Student: What does a binder find around the exposed arginine on this target, the EfeO-type cupredoxin-like domain-containing protein from a Deltaproteobacteria bacterium?

The target sequence is MSKQKERTVVIAIKPNERVRNAYDFTYEPTTVHVLAGDKLRFELKDTSLESAFLLFDTPVSNGAFQIAVGSKASPEGKMASFPQSGVHHYRFVGIHEGELIADAYCPSVIVH

The starting design, a 64-residue minibinder, is QEVELSPSEQRWLALVQELIAEAGLPVKRVILNFGDKVEVFEVEGDSSPFSIAEILRRVLRRRQ

Modelled complex:
């Protein structure tokens, strides 16, 4: 039986230098590998949003499809575990000062 | 020819709609990042969460 591990995905959102009111997203790592039952922490860095979520294509722990992520004032991430093996994609969406900010790019969690 | 959105994309749009409704603030701008470029859509301040989600749906279908 593999030992349960805790990994962290760091999400940073920076203003896009080319397009006004646009943002660049970074996910470190973009693809994370875990075992079933391992816990992932998702941290939102370098920004403050009214609300922000990661939306998964499969249920995470407790059956939900979404995880709320913190603001800059409370950057501690949210924990999730993945009971199903396979490739699980997610997408970022947030709201800041009347702007809906979405990333169509899908980072992934690979559960072994 | 356009390809239908995947179930996960459809679920994503539904949750976006819920997020907008729960925020309690008018959404005036939608900023959608595709990695290689960013699309920005100005919306009327009284646009419904459904109308905003439909903008995203059309953009996602066009990109496929």
């Amino acid at each position: 039986m593999s030992k349960q591990k805790e990994r962290t995905v760091v999400i940073a959102i920076k203003p896009n230098e080319r397009v006004r009111n646009a943002y660049d997203f970074t996910y470190e790592p973009t693809t994370v590998h875990v075992l079933a039952g391992d816990k992932l922490r998702f941290e939102l860095k370098d920004t403050s949003l009214e609300s922000a979520f990661l939306l998964f294509d499969t249920p995470v722990s407790n059956g939900a499809f979404q995880i709320a992520v913190g603001s800059k004032a409370s950057p501690e991430g949210k924990m999730a575990s993945f009971p199903q093996s396979g490739v699980h994609h997610y997408r970022f969406v947030g709201i800041h000062e009347g702007e809906l900010i979405a990333d169509a790019y899908c980072p992934s969690v690979i559960v072994h | 020819q356009e390809v239908e959105l995947s179930p996960s994309e459809q679920r994503w749009l539904a949750l976006v709609q819920e997020l907008i409704a729960e925020a309690g603030l008018p959404v005036k701008r939608v900023i959608l990042n595709f990695g290689d470029k960013v699309e920005v859509f100005e919306v009327e301040g009284d646009s419904s969460p459904f109308s905003i989600a439909e903008i995203l749906r059309r953009v996602l279908r066009r990109r496929q």

Tutor: That arginine, R91, sits in a strand near the target's hydrophobic L55 and V93. The binder lays its first helix across this face and pairs its first strand with the target backbone from G98 to A104. None of these binders has been made or assayed, so all structures and binding effects are predictions.

Student: What does N33I do in the binder's first strand?

Tutor: It is predicted to boost binding. Asparagine touches target F25 and D103, while isoleucine lies against Y23 and F25, keeping the backbone hydrogen bonds to A102 and A104. A nonpolar side chain probably suits those rings better. This mutant becomes the parent sequence.

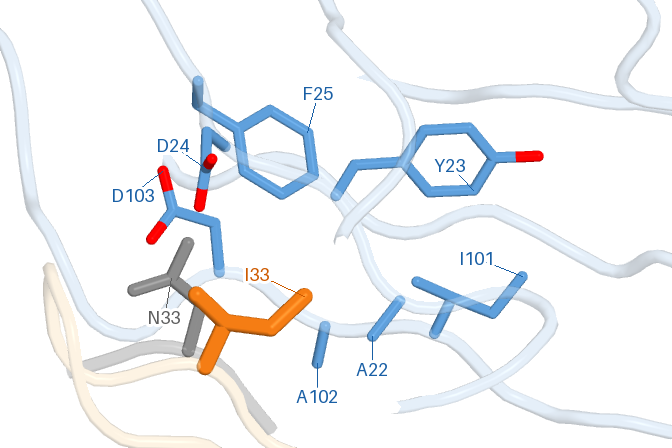
N33I near target Y23, F25 and D103, with the old side chain gray, the new one orange and target residues blue. Each close-up shows one of several predicted models, with close polar atoms joined by dashes; the description keeps to bonds found in a majority of the models.

Student: And E18A with L19N, in the first helix?

Tutor: Predicted binding stays about level, so the parent sequence stands. Position 18 has no lasting target contact either way. Binder L19 touches target F53, V93 and I95, whereas asparagine keeps F53 and reaches Q66. This spot may tolerate an amide because a polar neighbor is available.

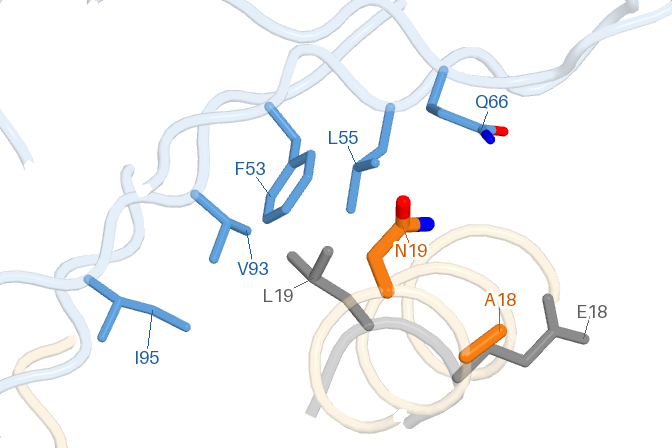
L19N and E18A, with target F53, Q66, V93 and I95.

Student: Suppose L19N comes with W12A instead?

Tutor: That pair is predicted to diminish binding sharply. The helix's W12 spreads over target L55, R91, V93 and A102, but alanine only grazes L55. Binder N19 hydrogen-bonds to target Q66. Since L19N was tolerated before, suspicion falls on the missing ring.

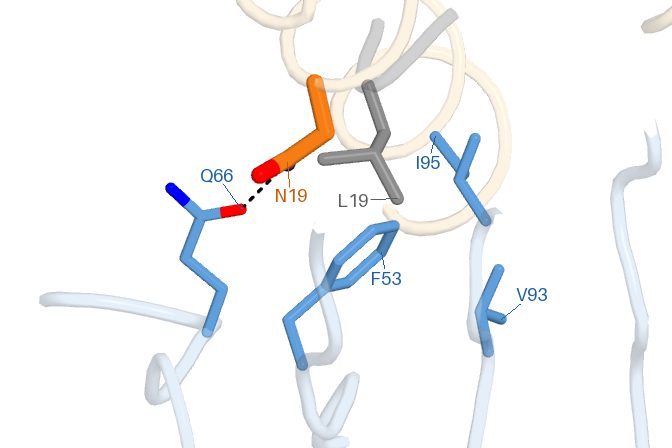
L19N beside target F53, Q66, V93 and I95.

Student: How about S8P, K28R and V38K?

Tutor: Together they are expected to diminish binding greatly. Proline, in the helix, loses serine's hydrogen bond to target D57. The loop's new arginine bonds to the backbone of target E97, and the second strand's lysine to that of R20. These gains evidently don't compensate, but no single mutation can be blamed.

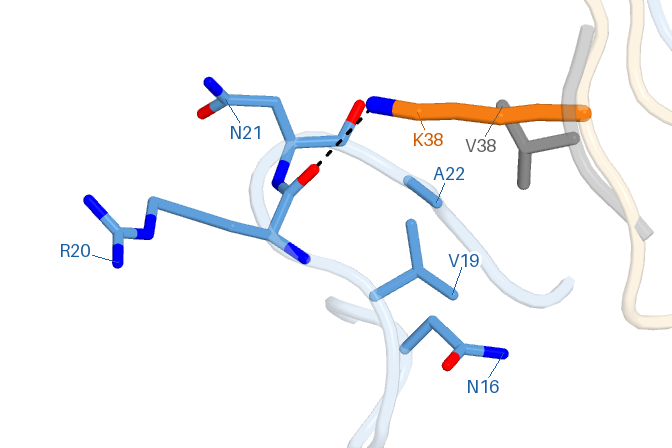
V38K with target V19, R20, N21 and A22.

Student: What about W12A alone?

Tutor: By itself it is predicted to diminish binding severely. Contacts with target R91, V93 and A102 vanish, as does binder S8's hydrogen bond to D57. A methyl group cannot cover a broad hydrophobic patch, so the ring appears to anchor the helix.

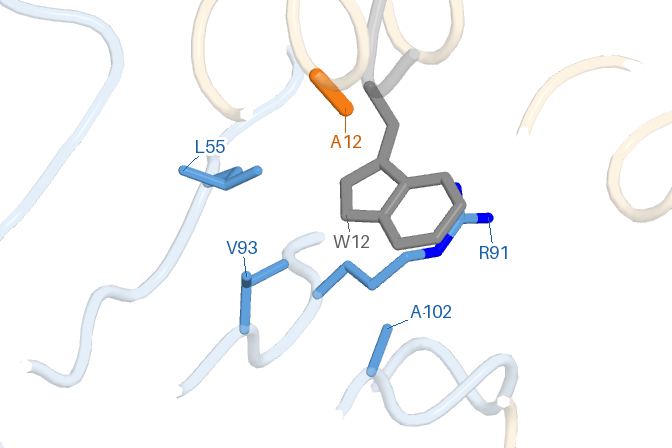
W12A facing target L55, R91, V93 and A102.

Student: What happens with Q1S, L5M and S8P?

Tutor: The prediction is diminished binding. Positions 1 and 5, in the opening loop, make no stable target contact before or after. Proline still touches target D57 but has no hydroxyl to offer it. That makes S8P a plausible cause, though it isn't isolated.

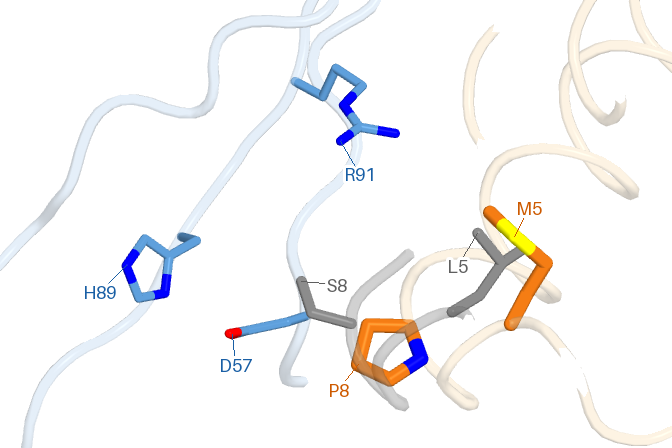
S8P and L5M, with target D57, H89 and R91.

Student: And R11I, V27I and I33L together?

Tutor: They are predicted to boost binding, and all enter the parent sequence. Helix position 11 keeps target D57 and gives up F65. Loop position 27 still only brushes target G98 and L100, now I95 too. Leucine at 33 holds target F25 and trades Y23 for D24 and D103. These shifts don't reveal which mutation helps.

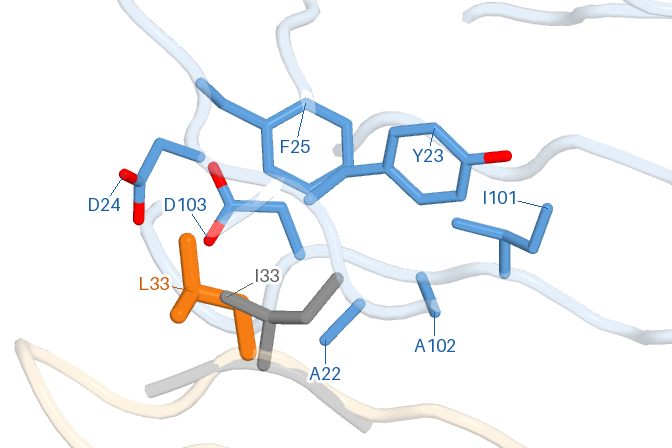
I33L among target Y23, D24, F25 and D103.

Student: Does L32I matter, in the first strand?

Tutor: Hardly, in the prediction, and it isn't kept. Both isomers rest on target A102 and A104, so either hydrophobic shape seems adequate.

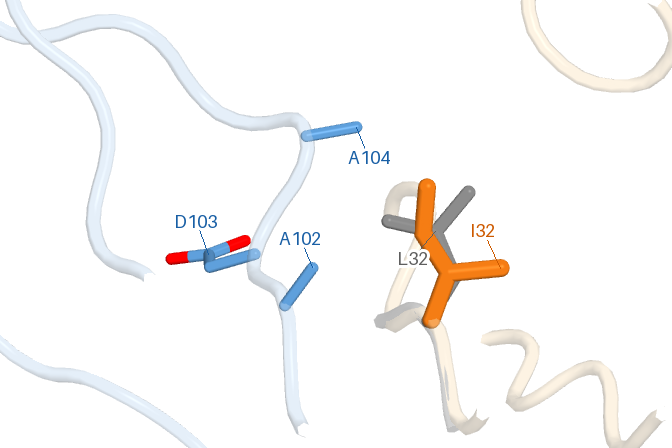
L32I beside target A102 and A104.

Student: And I20L, in the helix?

Tutor: Binding is modelled as essentially unchanged, so isoleucine stays. Either residue meets target L100, which seems indifferent to where the chain branches.

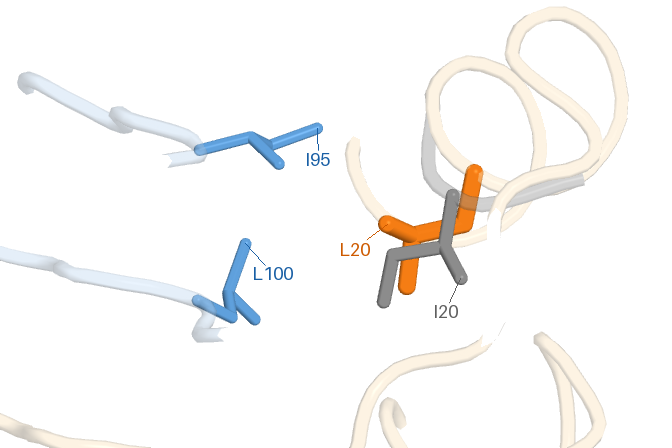
I20L near target I95 and L100.

Student: What of I27P, K28F and R29M, where the loop enters the strand?

Tutor: They are predicted to diminish binding drastically, and the binder can't be placed reliably. In the parent sequence, K28 and R29 pair with the target backbone at G98 and L100, and R29 forms a salt bridge with E99. Methionine lacks that charge and proline could distort the loop, but without a dependable structure these remain guesses.

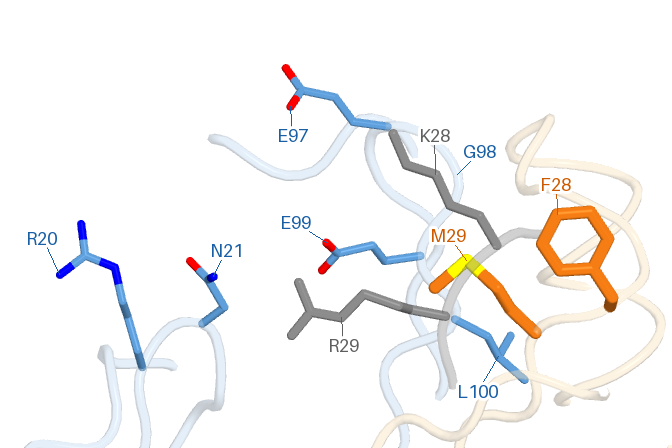
R29M and K28F laid onto the parent sequence's pose, with target G98, E99 and L100.

Student: How does V16F fare in the helix?

Tutor: It is predicted to diminish binding steeply. Valine lightly touches target L55, V93 and L100. Phenylalanine presses on V93 and L100, while binder V30 loses L100 and binder L33 shifts. The ring may crowd the space between helix and strand, so closer contact need not mean a better fit.

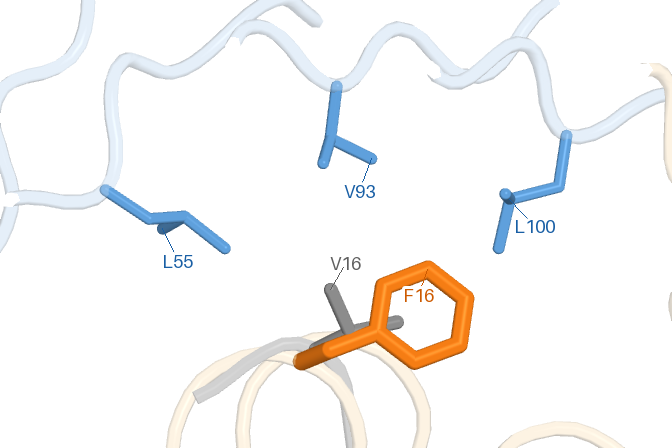
V16F with target L55, V93 and L100.

Student: And V16F with V38L?

Tutor: Again the computed result is strongly diminished binding. Leucine keeps valine's contacts with target V19 and A22. Binder F16 occupies the same spot as before, and binder W12 loses target V93. V16F alone is enough to account for a drop this large.

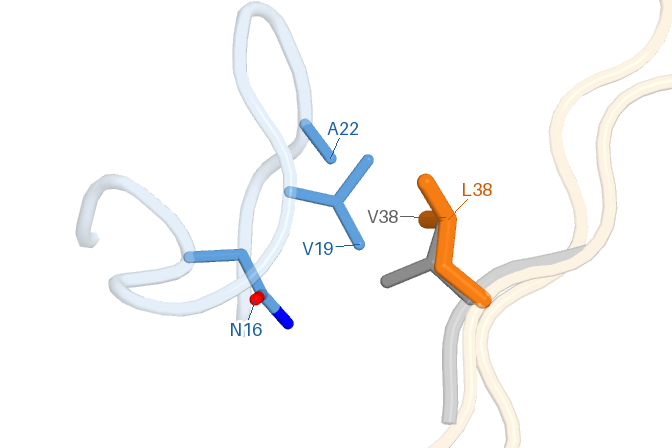
V38L near target N16, V19 and A22.

Student: What do V30A, L32H and R63K do?

Tutor: Expect heavily diminished binding, with no trustworthy model of the complex. In the parent sequence, V30 covers target L100, and L32 covers A102 and A104. Shrinking one and making the other polar could undermine the strand's hydrophobic face. R63, in the second helix, has no regular target contact, though the effects can't be separated.

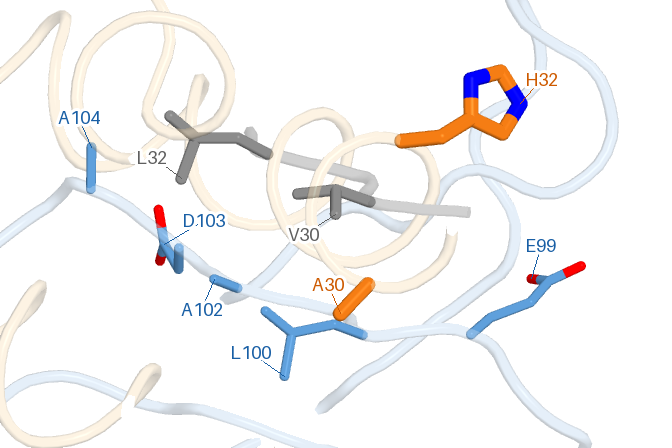
L32H and V30A laid onto the parent sequence's pose, with target L100, A102 and A104.

Student: What about I11K and E22H, both in the first helix?

Tutor: No appreciable change in binding is predicted, and neither is adopted. Lysine touches target D57, as isoleucine does, and adds F65, while histidine loses glutamate's faint contact with Q66. Binder S8's hydrogen bond also disappears, so that bond alone seems dispensable.

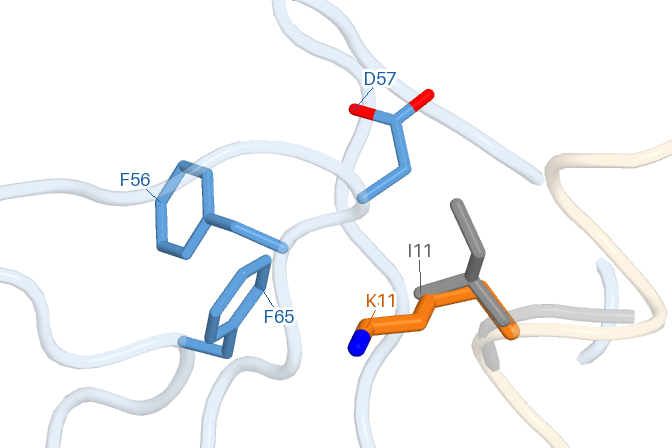
I11K beside target D57 and F65.

Student: And I31M, in the middle of the paired strand?

Tutor: It leaves predicted binding much the same and isn't carried forward. Methionine adds target Y23 and I101 to the A22 contact, and the backbone bonds to L100 and A102 persist. That pairing may matter more here than side-chain reach.

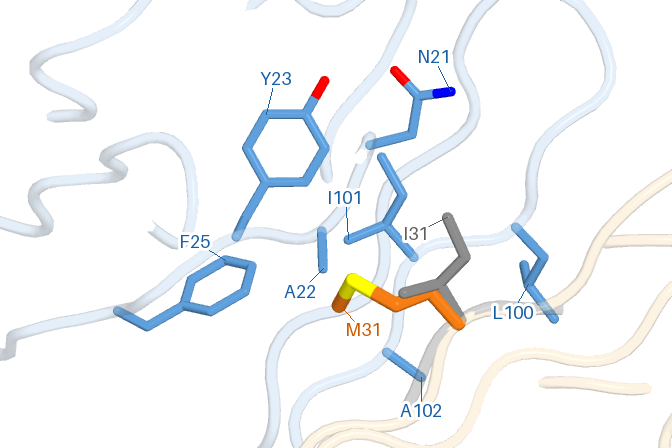
I31M with target A22, Y23 and I101.

Student: What comes of E9Y with W12F?

Tutor: Modelled binding holds roughly steady, so the parent sequence remains. Tyrosine leans on target R91, which glutamate only skims. Phenylalanine keeps target L55, R91 and V93 but loses A102. A smaller aromatic ring apparently suffices, at least with tyrosine a helical turn away.

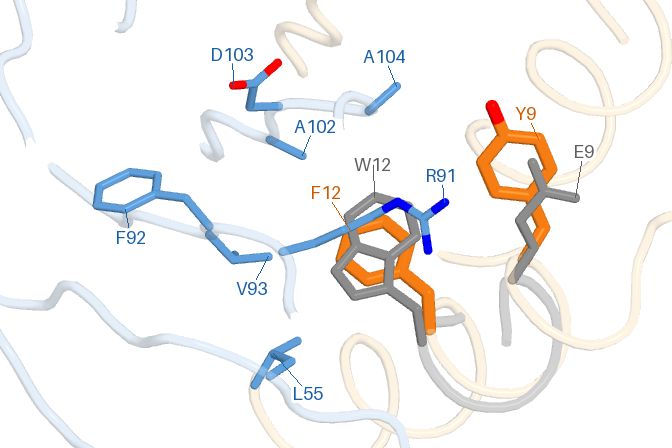
W12F and E9Y with target L55, R91, V93 and A102.

Student: And E9F, W12D and I27D?

Tutor: This mutant is predicted to diminish binding substantially, and its placement is uncertain. Aspartates replace the ring covering target L55 and V93 and the isoleucine near L100, while position 9 loses its charge near R91. Charge on hydrophobic surfaces is usually costly, and losing the ring fits the W12A result, but individual shares are unknown.

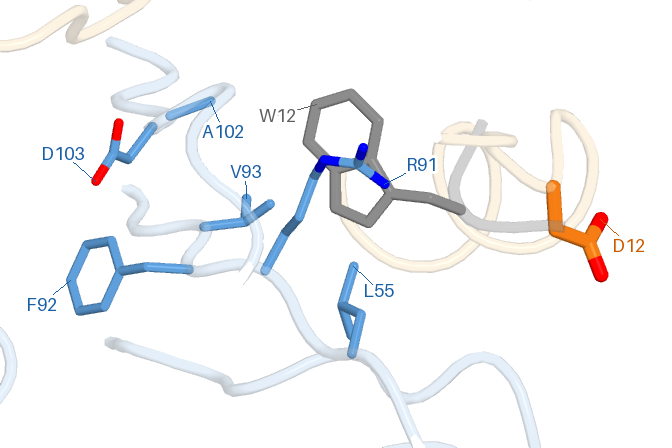
W12D laid onto the parent sequence's pose, with target L55, R91 and V93.

Student: How do R29Y and V38A turn out?

Tutor: The pair is predicted to diminish binding. Tyrosine preserves the backbone pairing but forfeits the salt bridge to target E99. Alanine keeps target A22 but no longer reaches V19. Either loss could be responsible.

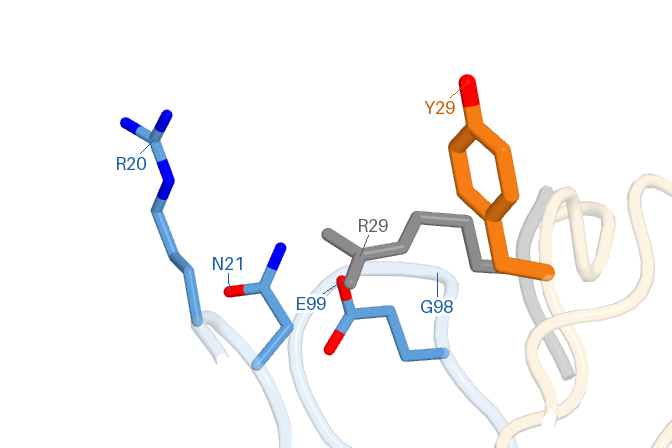
R29Y near target R20, G98 and E99.

Student: What about E9Q with L33I?

Tutor: A boost in binding is predicted, and both join the parent sequence. Glutamine skims target R91 much as glutamate does. Isoleucine keeps target F25 and the backbone bonds, exchanging D24 and D103 for A22. Its branching suits a strand, but E9Q comes along, so neither earns sole credit.

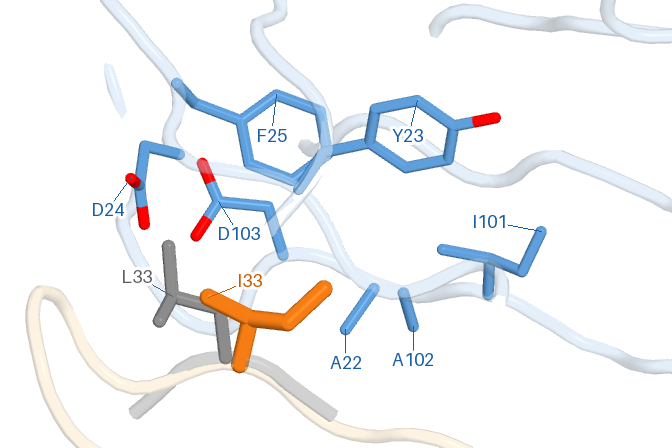
L33I among target A22, D24, F25 and D103.

Student: Which design is best overall?

Tutor: That mutant, which differs from the start by E9Q, R11I, V27I and N33I. It is predicted to boost binding greatly over the starting design, and its interface is modelled with confidence.

Its sequence is QEVELSPSQQIWLALVQELIAEAGLPIKRVILIFGDKVEVFEVEGDSSPFSIAEILRRVLRRRQ

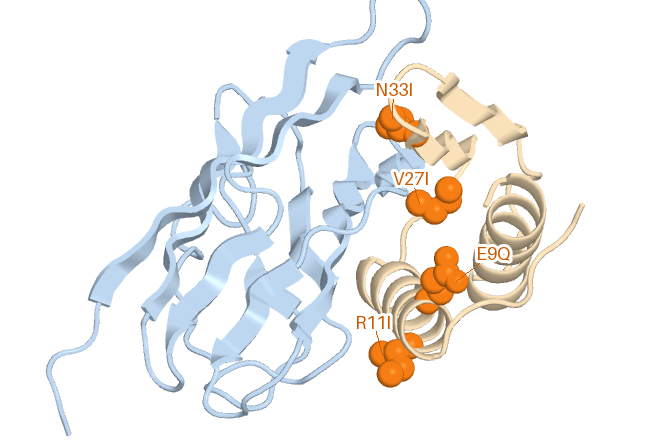
The final complex, with the target pale blue, the binder pale orange and the side chains that differ from the start as orange spheres.

Student: So what does this target want from a binder?

Tutor: The predictions favor a strand paired with the target backbone from G98 to A104, beside a helix covering the hydrophobic face. The helix needs an aromatic ring at position 12, over target L55, R91 and V93, and a compact residue such as valine at 16. The strand does best with a hydrophobic residue at 33, such as isoleucine, against target F25.

With less certainty, since they changed only in groups, the predictions favor binder S8 by target D57, R29 by target E99, and valines at 30 and 38. Positions 11, 19, 20 and 31 allow some variety, and 32 takes leucine or isoleucine. They argue against removing the ring at 12 or adding one at 16, and suggest caution with proline at 8 or 27 and polar residues on the strand's hydrophobic face.